A minibinder against Protein yippee-like, one step at a time

The binder covered a surface of Protein yippee-like made up of an exposed strand and the loops around it, a mixture of hydrophobic, polar and charged side chains. The structures and outcomes described here all came from computation, and no affinity was measured.

Target sequence: MCVAQVLTAHLLPPWQALGSLCSPWAAPRVGPLPPAPAMVRISKPKTFQAYLDDCHRRYSCAHCRAHLANHDDLISKSFQGSQGRAYLFNSVVNVGCGPAEERVLLTGLHAVADIHCENCKTTLGWKYEQAFESSQKYKEGKYIIELNHMIKDNGWD

Starting binder, 93 residues: GSGGSSMSEEEIIEFLRRFFGEEKFERILRKAKKKKKGGKKFTFIFDFDWEEMEKKFKKMSREKKEELLEFLKKHDNPVLNNMYKRLAKIFFQ

The predicted pose of the binder on its target:
Amino acid sequence: MCVAQVLTAHLLPPWQALGSLCSPWAAPRVGPLPPAPAMVRISKPKTFQAYLDDCHRRYSCAHCRAHLANHDDLISKSFQGSQGRAYLFNSVVNVGCGPAEERVLLTGLHAVADIHCENCKTTLGWKYEQAFESSQKYKEGKYIIELNHMIKDNGWD
Amino acid sequence: GSGGSSMSEEEIIEFLRRFFGEEKFERILRKAKKKKKGGKKFTFIFDFDWEEMEKKFKKMSREKKEELLEFLKKHDNPVLNNMYKRLAKIFFQ
Repeated sequence: MCVAQVLTAHLLPPWQALGSLCSPWAAPRVGPLPPAPAMVRISKPKTFQAYLDDCHRRYSCAHCRAHLANHDDLISKSFQGSQGRAYLFNSVVNVGCGPAEERVLLTGLHAVADIHCENCKTTLGWKYEQAFESSQKYKEGKYIIELNHMIKDNGWD
Repeated sequence: GSGGSSMSEEEIIEFLRRFFGEEKFERILRKAKKKKKGGKKFTFIFDFDWEEMEKKFKKMSREKKEELLEFLKKHDNPVLNNMYKRLAKIFFQ
């Protein structure tokens, strides 16, 4: 997700995309029940940029628990990477990309970018930037994450 | 599950050479070298869809299948060992 900021709202210059500590809500309300009044809005402390809190089944980084992908974005479980089984996803979050490079894969020449967890920098897999064989075009724009770098941590029961 | 060990670049290259055959592999290399820009190095990576792999294996000549299986059998690498097990099951049925 080289440009993913979708799940974390960037509502404010003034109001603290700081990741400041999470204050308790002003639970004893002298006034009415509206959103937090003129006091500082309580921003959730962030360990990573995007959260998939409501997704039914979630994949997270095995090393730092940053959220990576919604199971609903899974395209295929039948891929193999250099370190083991890998899953192909339509989209991911909290993932940074390195530069795209042309590489020779089993399925022919591709341009791919290594991807890493943005939170802990662990290498996760790669993003297909371009496939030069027509039969492989379905992978363009999609992400491979190797299974050893993921855990299933929500909604799987 | 697969282990965490990766294939060396040499293992990947040798596998691809046997899998594509010498002529096709050299053609792929020539294409890759022509697209090299600014001194960037091409690398090899081992990725595939198992369904596509098995389909291609079934279409190989018997001689090529045997050569690939012998290569897989003599390498002590978890990815290659798993591939051997799956392809040998197809071959020896």

The binder's strand paired with the target's backbone at Val104, while its first helix lay against the target's Leu106. Each step edited the parent sequence, meaning the best binder so far, and was compared with it. Edited residues always belong to the binder, and the residues they touch belong to the target.

The first step changed Ser2 to Lys, in a loop that grazed Gln83, and Lys35 to Phe, where the second helix rested on Glu102 and Leu109. Predicted binding was unchanged, and the parent sequence stayed. Lys2 found no steady partner and Phe35 kept the lysine's two, suggesting that a ring added little there.

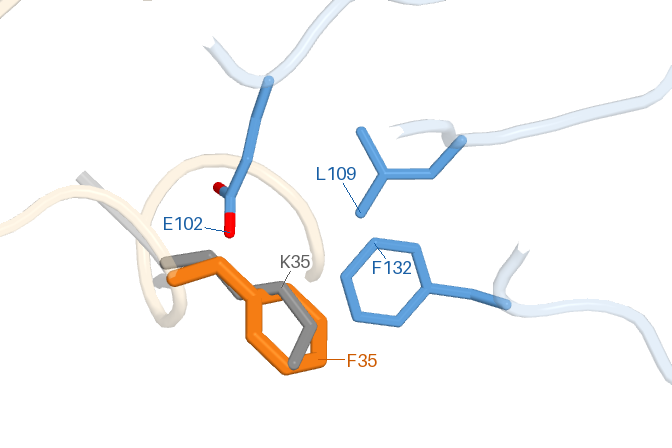
Lys35 to Phe near Glu102, Leu109 and Phe132, with the old side chain gray, the new one orange and the target's residues blue. These views use one predicted model apiece and draw its polar contacts as dashes; the text counts only contacts that most of the models share.

Next came Phe20 to Tyr, at a first-helix position that leaned on Leu106. The edit was predicted to be neutral and was not kept. Tyr20 retained that contact and hydrogen-bonded to the backbone of Leu105, Leu106 and Gly108. Those bonds may only have repaid the cost of taking a hydroxyl out of water.

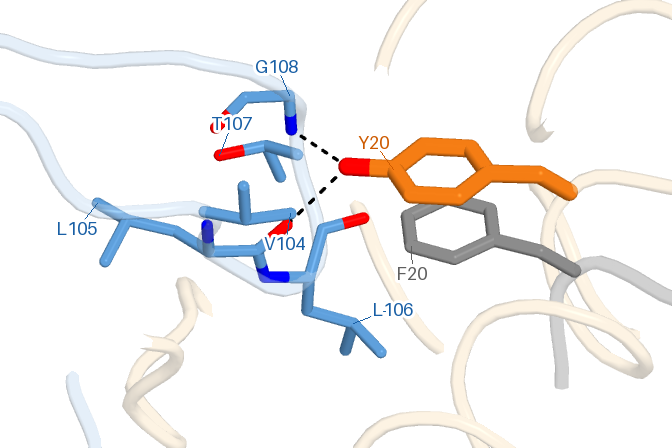
Phe20 to Tyr beside target residues Val104 through Gly108.

The third step combined Ala32 to Arg, Asp47 to Asn, Glu51 to Phe and Glu52 to Lys. Ala32 had brushed Glu102, Val104 and Leu109, and Glu51 had brushed Ser78. Asp47 lay against Leu105, Trp126 and Tyr128, hydrogen-bonding to the last, while Glu52 bonded to Gln136. The modelled interaction got far weaker, and the edits were dropped. The binder could not be placed reliably, so no single edit could be blamed.

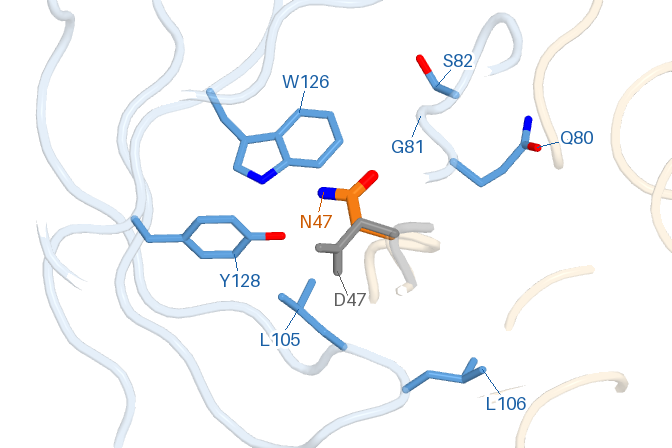
Asp47 to Asn among the target's Gln80, Leu105, Trp126 and Tyr128.

The fourth step changed Lys31 to Ser and Phe48 to Leu. Lys31 had no steady partner, whereas Phe48, in the loop after the strand, touched Gln80 and Leu106 and bonded backbone to backbone with Gln80. Predicted binding stayed about the same, as did the parent sequence. Leu48 preserved those contacts in a shifted pose, so a smaller hydrophobic side chain seemed adequate.

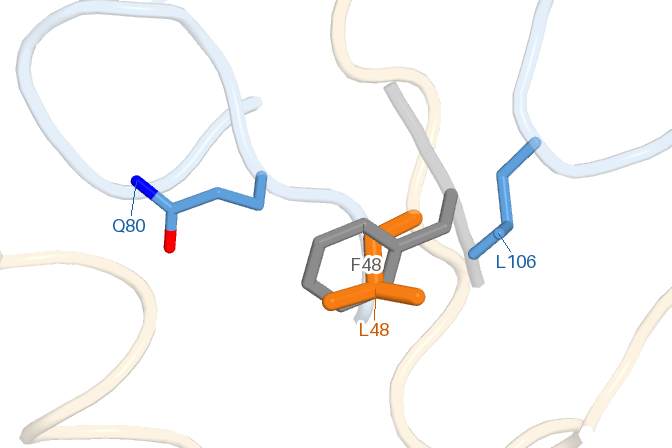
Phe48 to Leu between the target's Gln80 and Leu106.

The fifth step made the edits Leu16 to Lys, Phe44 to Tyr, Phe46 to Trp and Asp49 to Glu. Leu16 had touched Leu106, Phe44 had covered Val104, Phe46 had met Gln80 and Ser82, and Asp49 had contacted Ser78 and Phe79. This variant was expected to be a much weaker binder and was discarded. No dependable pose emerged. A charge beside Leu106 was a plausible cause, but it was not tested alone.

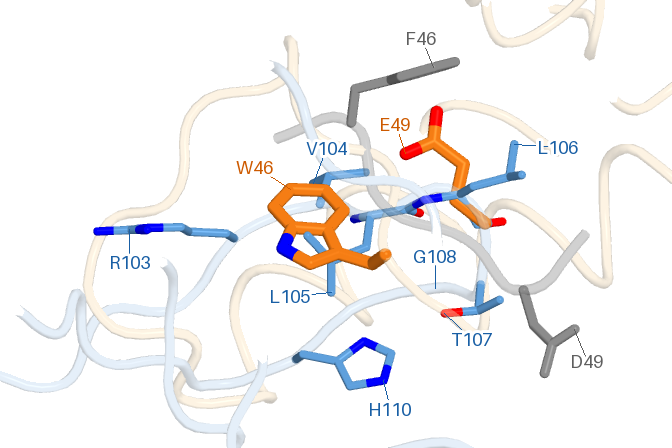
Phe46 to Trp and Asp49 to Glu, laid onto the earlier pose, with target residues Arg103 through Gly108 and His110.

The sixth step changed Lys24 to Arg and Lys35 to Arg in the second helix. Lys24 had no lasting contact, and Lys35 lay on Glu102 and Leu109. Predicted binding improved, making this the parent sequence. Arg24 hydrogen-bonded to Ser134, Arg35 formed a salt bridge with Glu102, and a shift in pose brought the binder's Phe25 onto Gly108 and Leu109. Arginine's reach and broad charged group may have helped at either position.

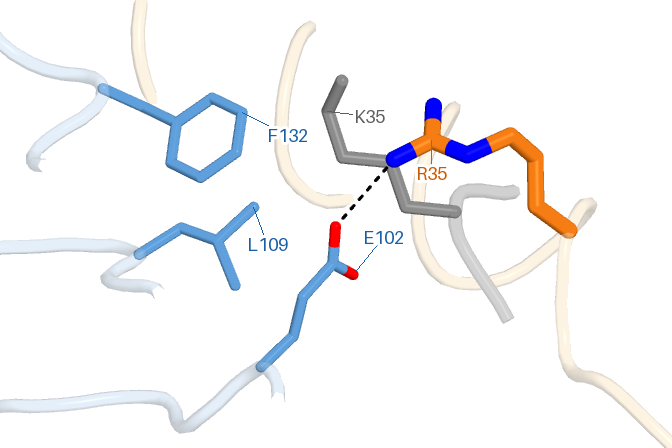
Lys35 to Arg near the target's Glu102, Leu109 and Phe132.

Phe25 to Ile and Phe44 to Met followed. Phe25 had spanned Val104, Gly108, Leu109 and Glu133, while Phe44, on the strand, covered Val104. The pair was predicted to be deleterious and was set aside. Met44 still reached Val104, but Ile25 lost steady contact and the binder's Arg24 let go of Ser134. Losing the ring at position 25 was the likelier cause.

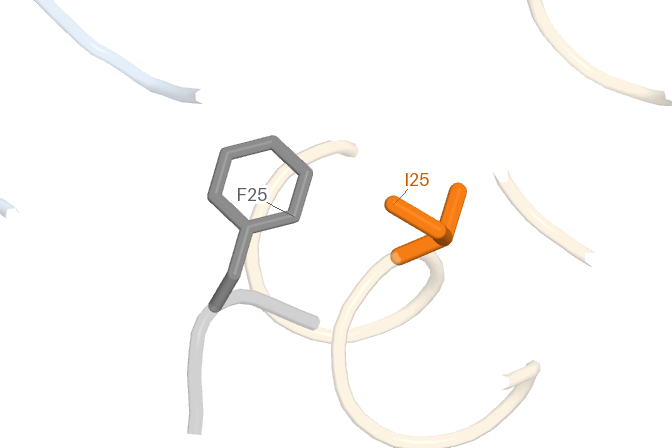
Phe25 to Ile, with the old binder laid onto the new pose and no target residue close enough to draw.

The eighth step changed Ala32 to Phe, where the alanine had just reached Glu102 and Leu109, and Phe48 to Tyr, beside Gln80 and Leu106. The variant was predicted to bind more weakly, so the parent sequence stood. Tyr48 kept the old contacts and Phe32 pressed against Glu102, Val104 and Leu109, but the pose moved, costing contacts made by the binder's Arg24 and Phe25. The added bulk may have displaced the second helix.

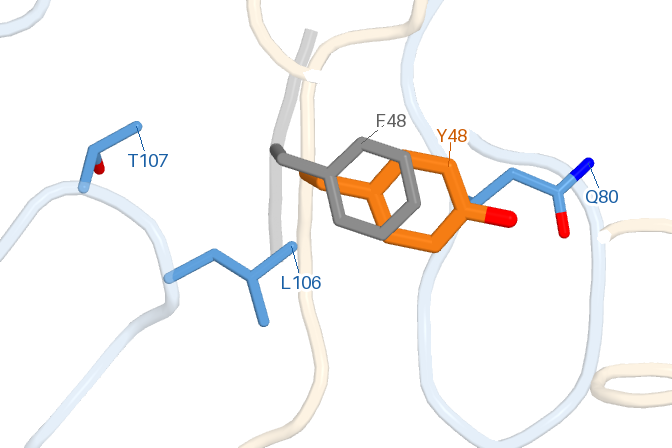
Phe48 to Tyr near the target's Gln80, Leu106 and Thr107.

The ninth step tried Asp47 to Asn alone. This loop aspartate touched Leu105, Trp126 and Tyr128, with a hydrogen bond to Tyr128 and a salt bridge to Lys139. The modelled interaction got stronger, and the edit was carried forward. In a shifted pose, Asn47 lay against Gly81 and Trp126 and bonded to the backbone of Ser82. An uncharged amide, which both donates and accepts hydrogen bonds, probably suited this partly hydrophobic spot. The third step's result therefore more likely came from its other edits, although the parent sequence had differed.

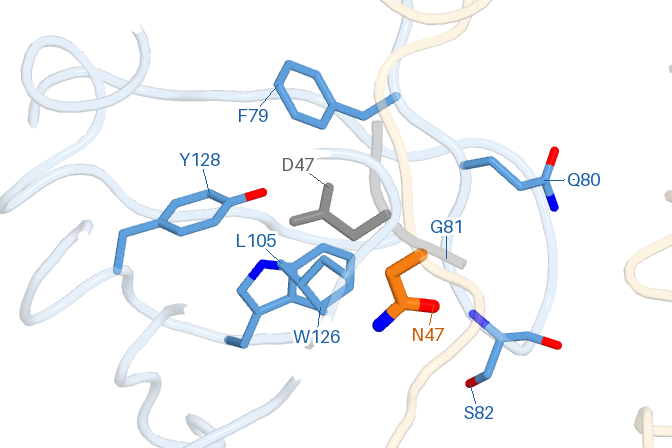
Asp47 to Asn among target residues Phe79 through Ser82, Leu105, Trp126 and Tyr128.

The tenth step changed Thr43 to Lys and Asn82 to Lys. Thr43, on the strand, made backbone hydrogen bonds with Glu102 and Val104, while Asn82, in the fifth helix, had no steady partner. Together the edits were predicted to be beneficial, and both were kept. Lys43 preserved the strand pairing and added a salt bridge to Glu101, the likely source of the gain, since Lys82 made no lasting contact.

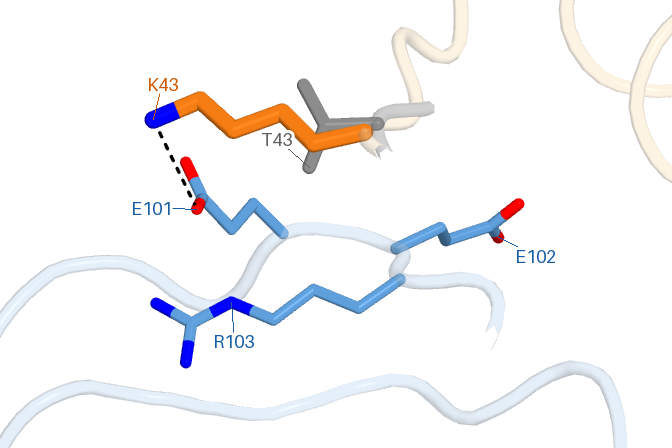
Thr43 to Lys beside the target's Glu101, Glu102 and Arg103.

The eleventh step combined Leu16 to Phe, Phe42 to Leu, Trp50 to Tyr and Lys55 to Arg. Leu16 had touched Leu106, Phe42 had touched Glu102 and Val104, Trp50 had lain against and bonded to Ser78 and Gln80, and Lys55 had been free of the target. The result was predicted to bind more tightly and became the parent sequence. Phe16 spread across Val104, Leu105 and Leu106, Tyr50 added Phe79 and Arg85, Leu42 kept only Val104, and Arg55 stayed free. The pose shifted, and the binder's Lys40 paired with Glu101. Broader packing may explain the gain, though no edit was isolated.

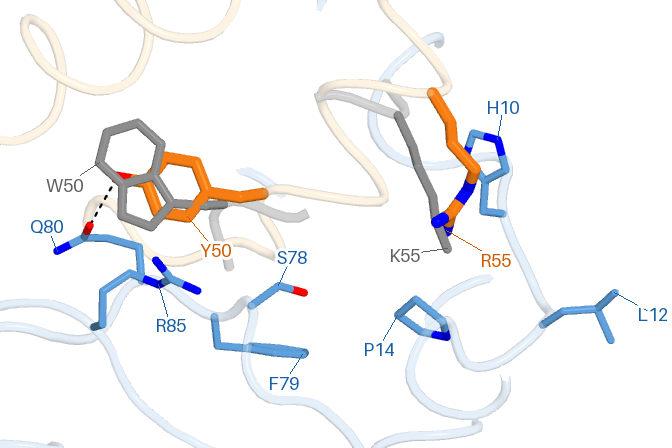
Trp50 to Tyr and Lys55 to Arg, with the old binder laid onto the new pose, and the target's Ser78, Phe79, Gln80 and Arg85.

The twelfth step changed Val79 to Asn, where the fifth helix rested on Gln80. Predicted binding was reduced, so valine stayed. Asn79 hydrogen-bonded to Gln80 and the backbone of Gly81, but the binder's Asn47 lost its bond to Gln80 and its Ile45 left Trp126. The new polar group may have competed with an existing network.

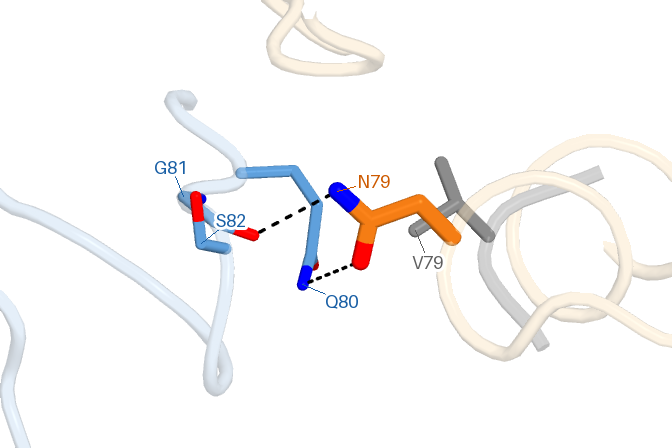
Val79 to Asn near the target's Gln80, Gly81 and Ser82.

Then came Arg55 to Lys and Lys56 to Ile, at third-helix positions without steady target contacts. The modelled interaction weakened, and neither edit was kept. Lys55 stayed free and Ile56 only skimmed Leu106, yet the pose shifted and the binder's Arg24 and Lys40 lost salt bridges to Glu133 and Glu101. The local contacts did not explain that movement.

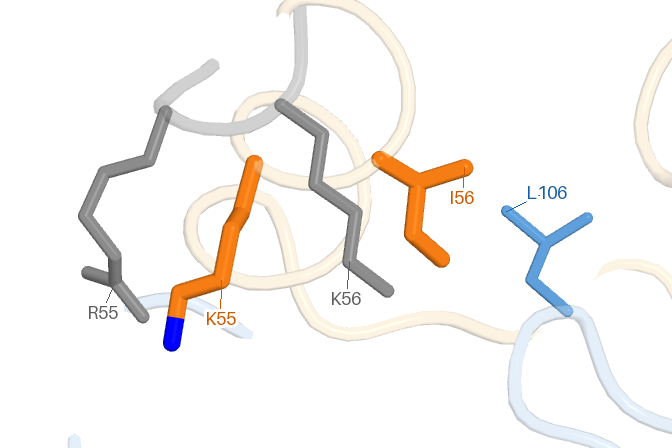
Lys56 to Ile and Arg55 to Lys, with the old binder laid onto the new pose, and the target's Leu106.

The fourteenth step changed Lys33 to Glu, at a position with no steady partner, and Lys40 to Arg, in a loop salt-bridged to Glu101. The pair was predicted to be neutral, leaving the parent sequence in place. Glu33 stayed out of contact and Arg40 kept the bridge, suggesting that either positive side chain served.

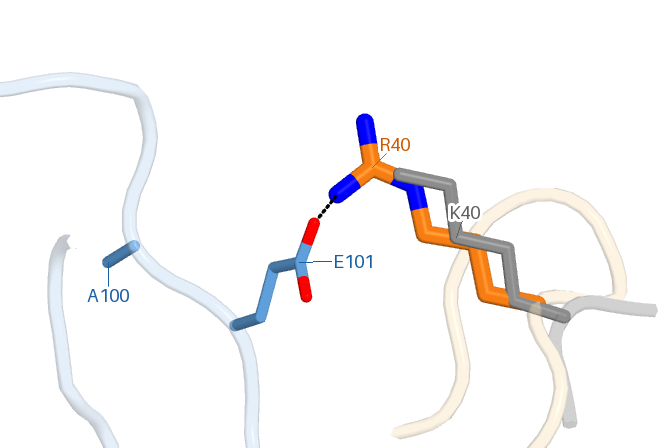
Lys40 to Arg beside the target's Ala100 and Glu101.

The fifteenth step changed Ile45 to Glu and Met60 to Lys. Ile45 bonded to the backbone of Val104 and nestled against Leu105 and Trp126, while Met60, in a loop, had no steady partner. The variant was expected to be a weaker binder and was not kept. Glu45 retained the backbone bond and gained a salt bridge to Arg103, but left both hydrophobic partners. The charge pair probably could not replace that packing, although Lys60, still out of contact, may have contributed.

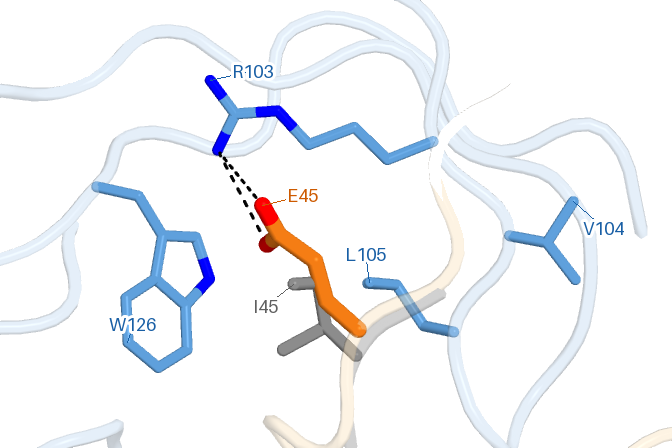
Ile45 to Glu among the target's Arg103, Val104, Leu105 and Trp126.

The best design came from the eleventh step and was predicted to bind far more tightly than the start. It carried Phe16, Arg24, Arg35, Leu42, Lys43, Asn47, Tyr50, Arg55 and Lys82.

Final binder: GSGGSSMSEEEIIEFFRRFFGEERFERILRKAKKRKKGGKKLKFIFNFDYEEMERKFKKMSREKKEELLEFLKKHDNPVLNKMYKRLAKIFFQ

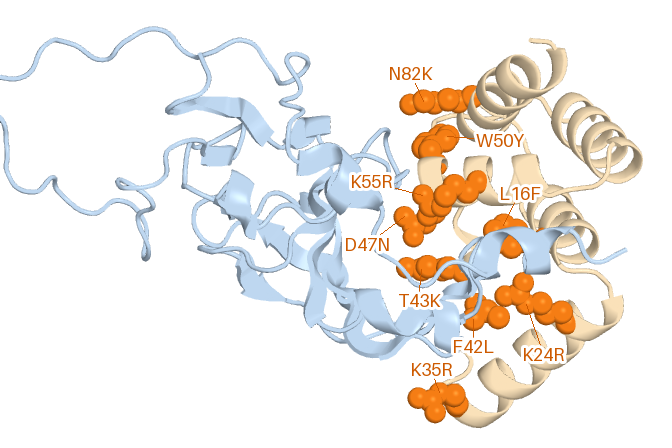
The final complex, with the target pale blue, the binder pale orange and side chains that differ from the start as orange spheres.

The predictions favored a binder strand paired with the target's Val104, surrounded by hydrophobic side chains: Phe16, Phe20, Phe44 and Ile45 covered the target's Val104, Leu105, Leu106 and Trp126 between them. They favored positive side chains at binder positions 24, 35, 40 and 43, facing the target's Glu133, Glu102 and Glu101. Along the target's Ser78 to Gln80 loop, the preferred arrangement was an uncharged amide at binder position 47, a hydrophobic residue at 48, a tyrosine at 50 and a valine at 79.

The predictions disfavored asparagine at binder position 79. Less certainly, because these edits came in groups, they argued against charge at 16 or 45, bulk at 32 and loss of the ring at 25. New hydrogen bonds and salt bridges were no guarantee of better predicted binding, especially when existing packing was lost.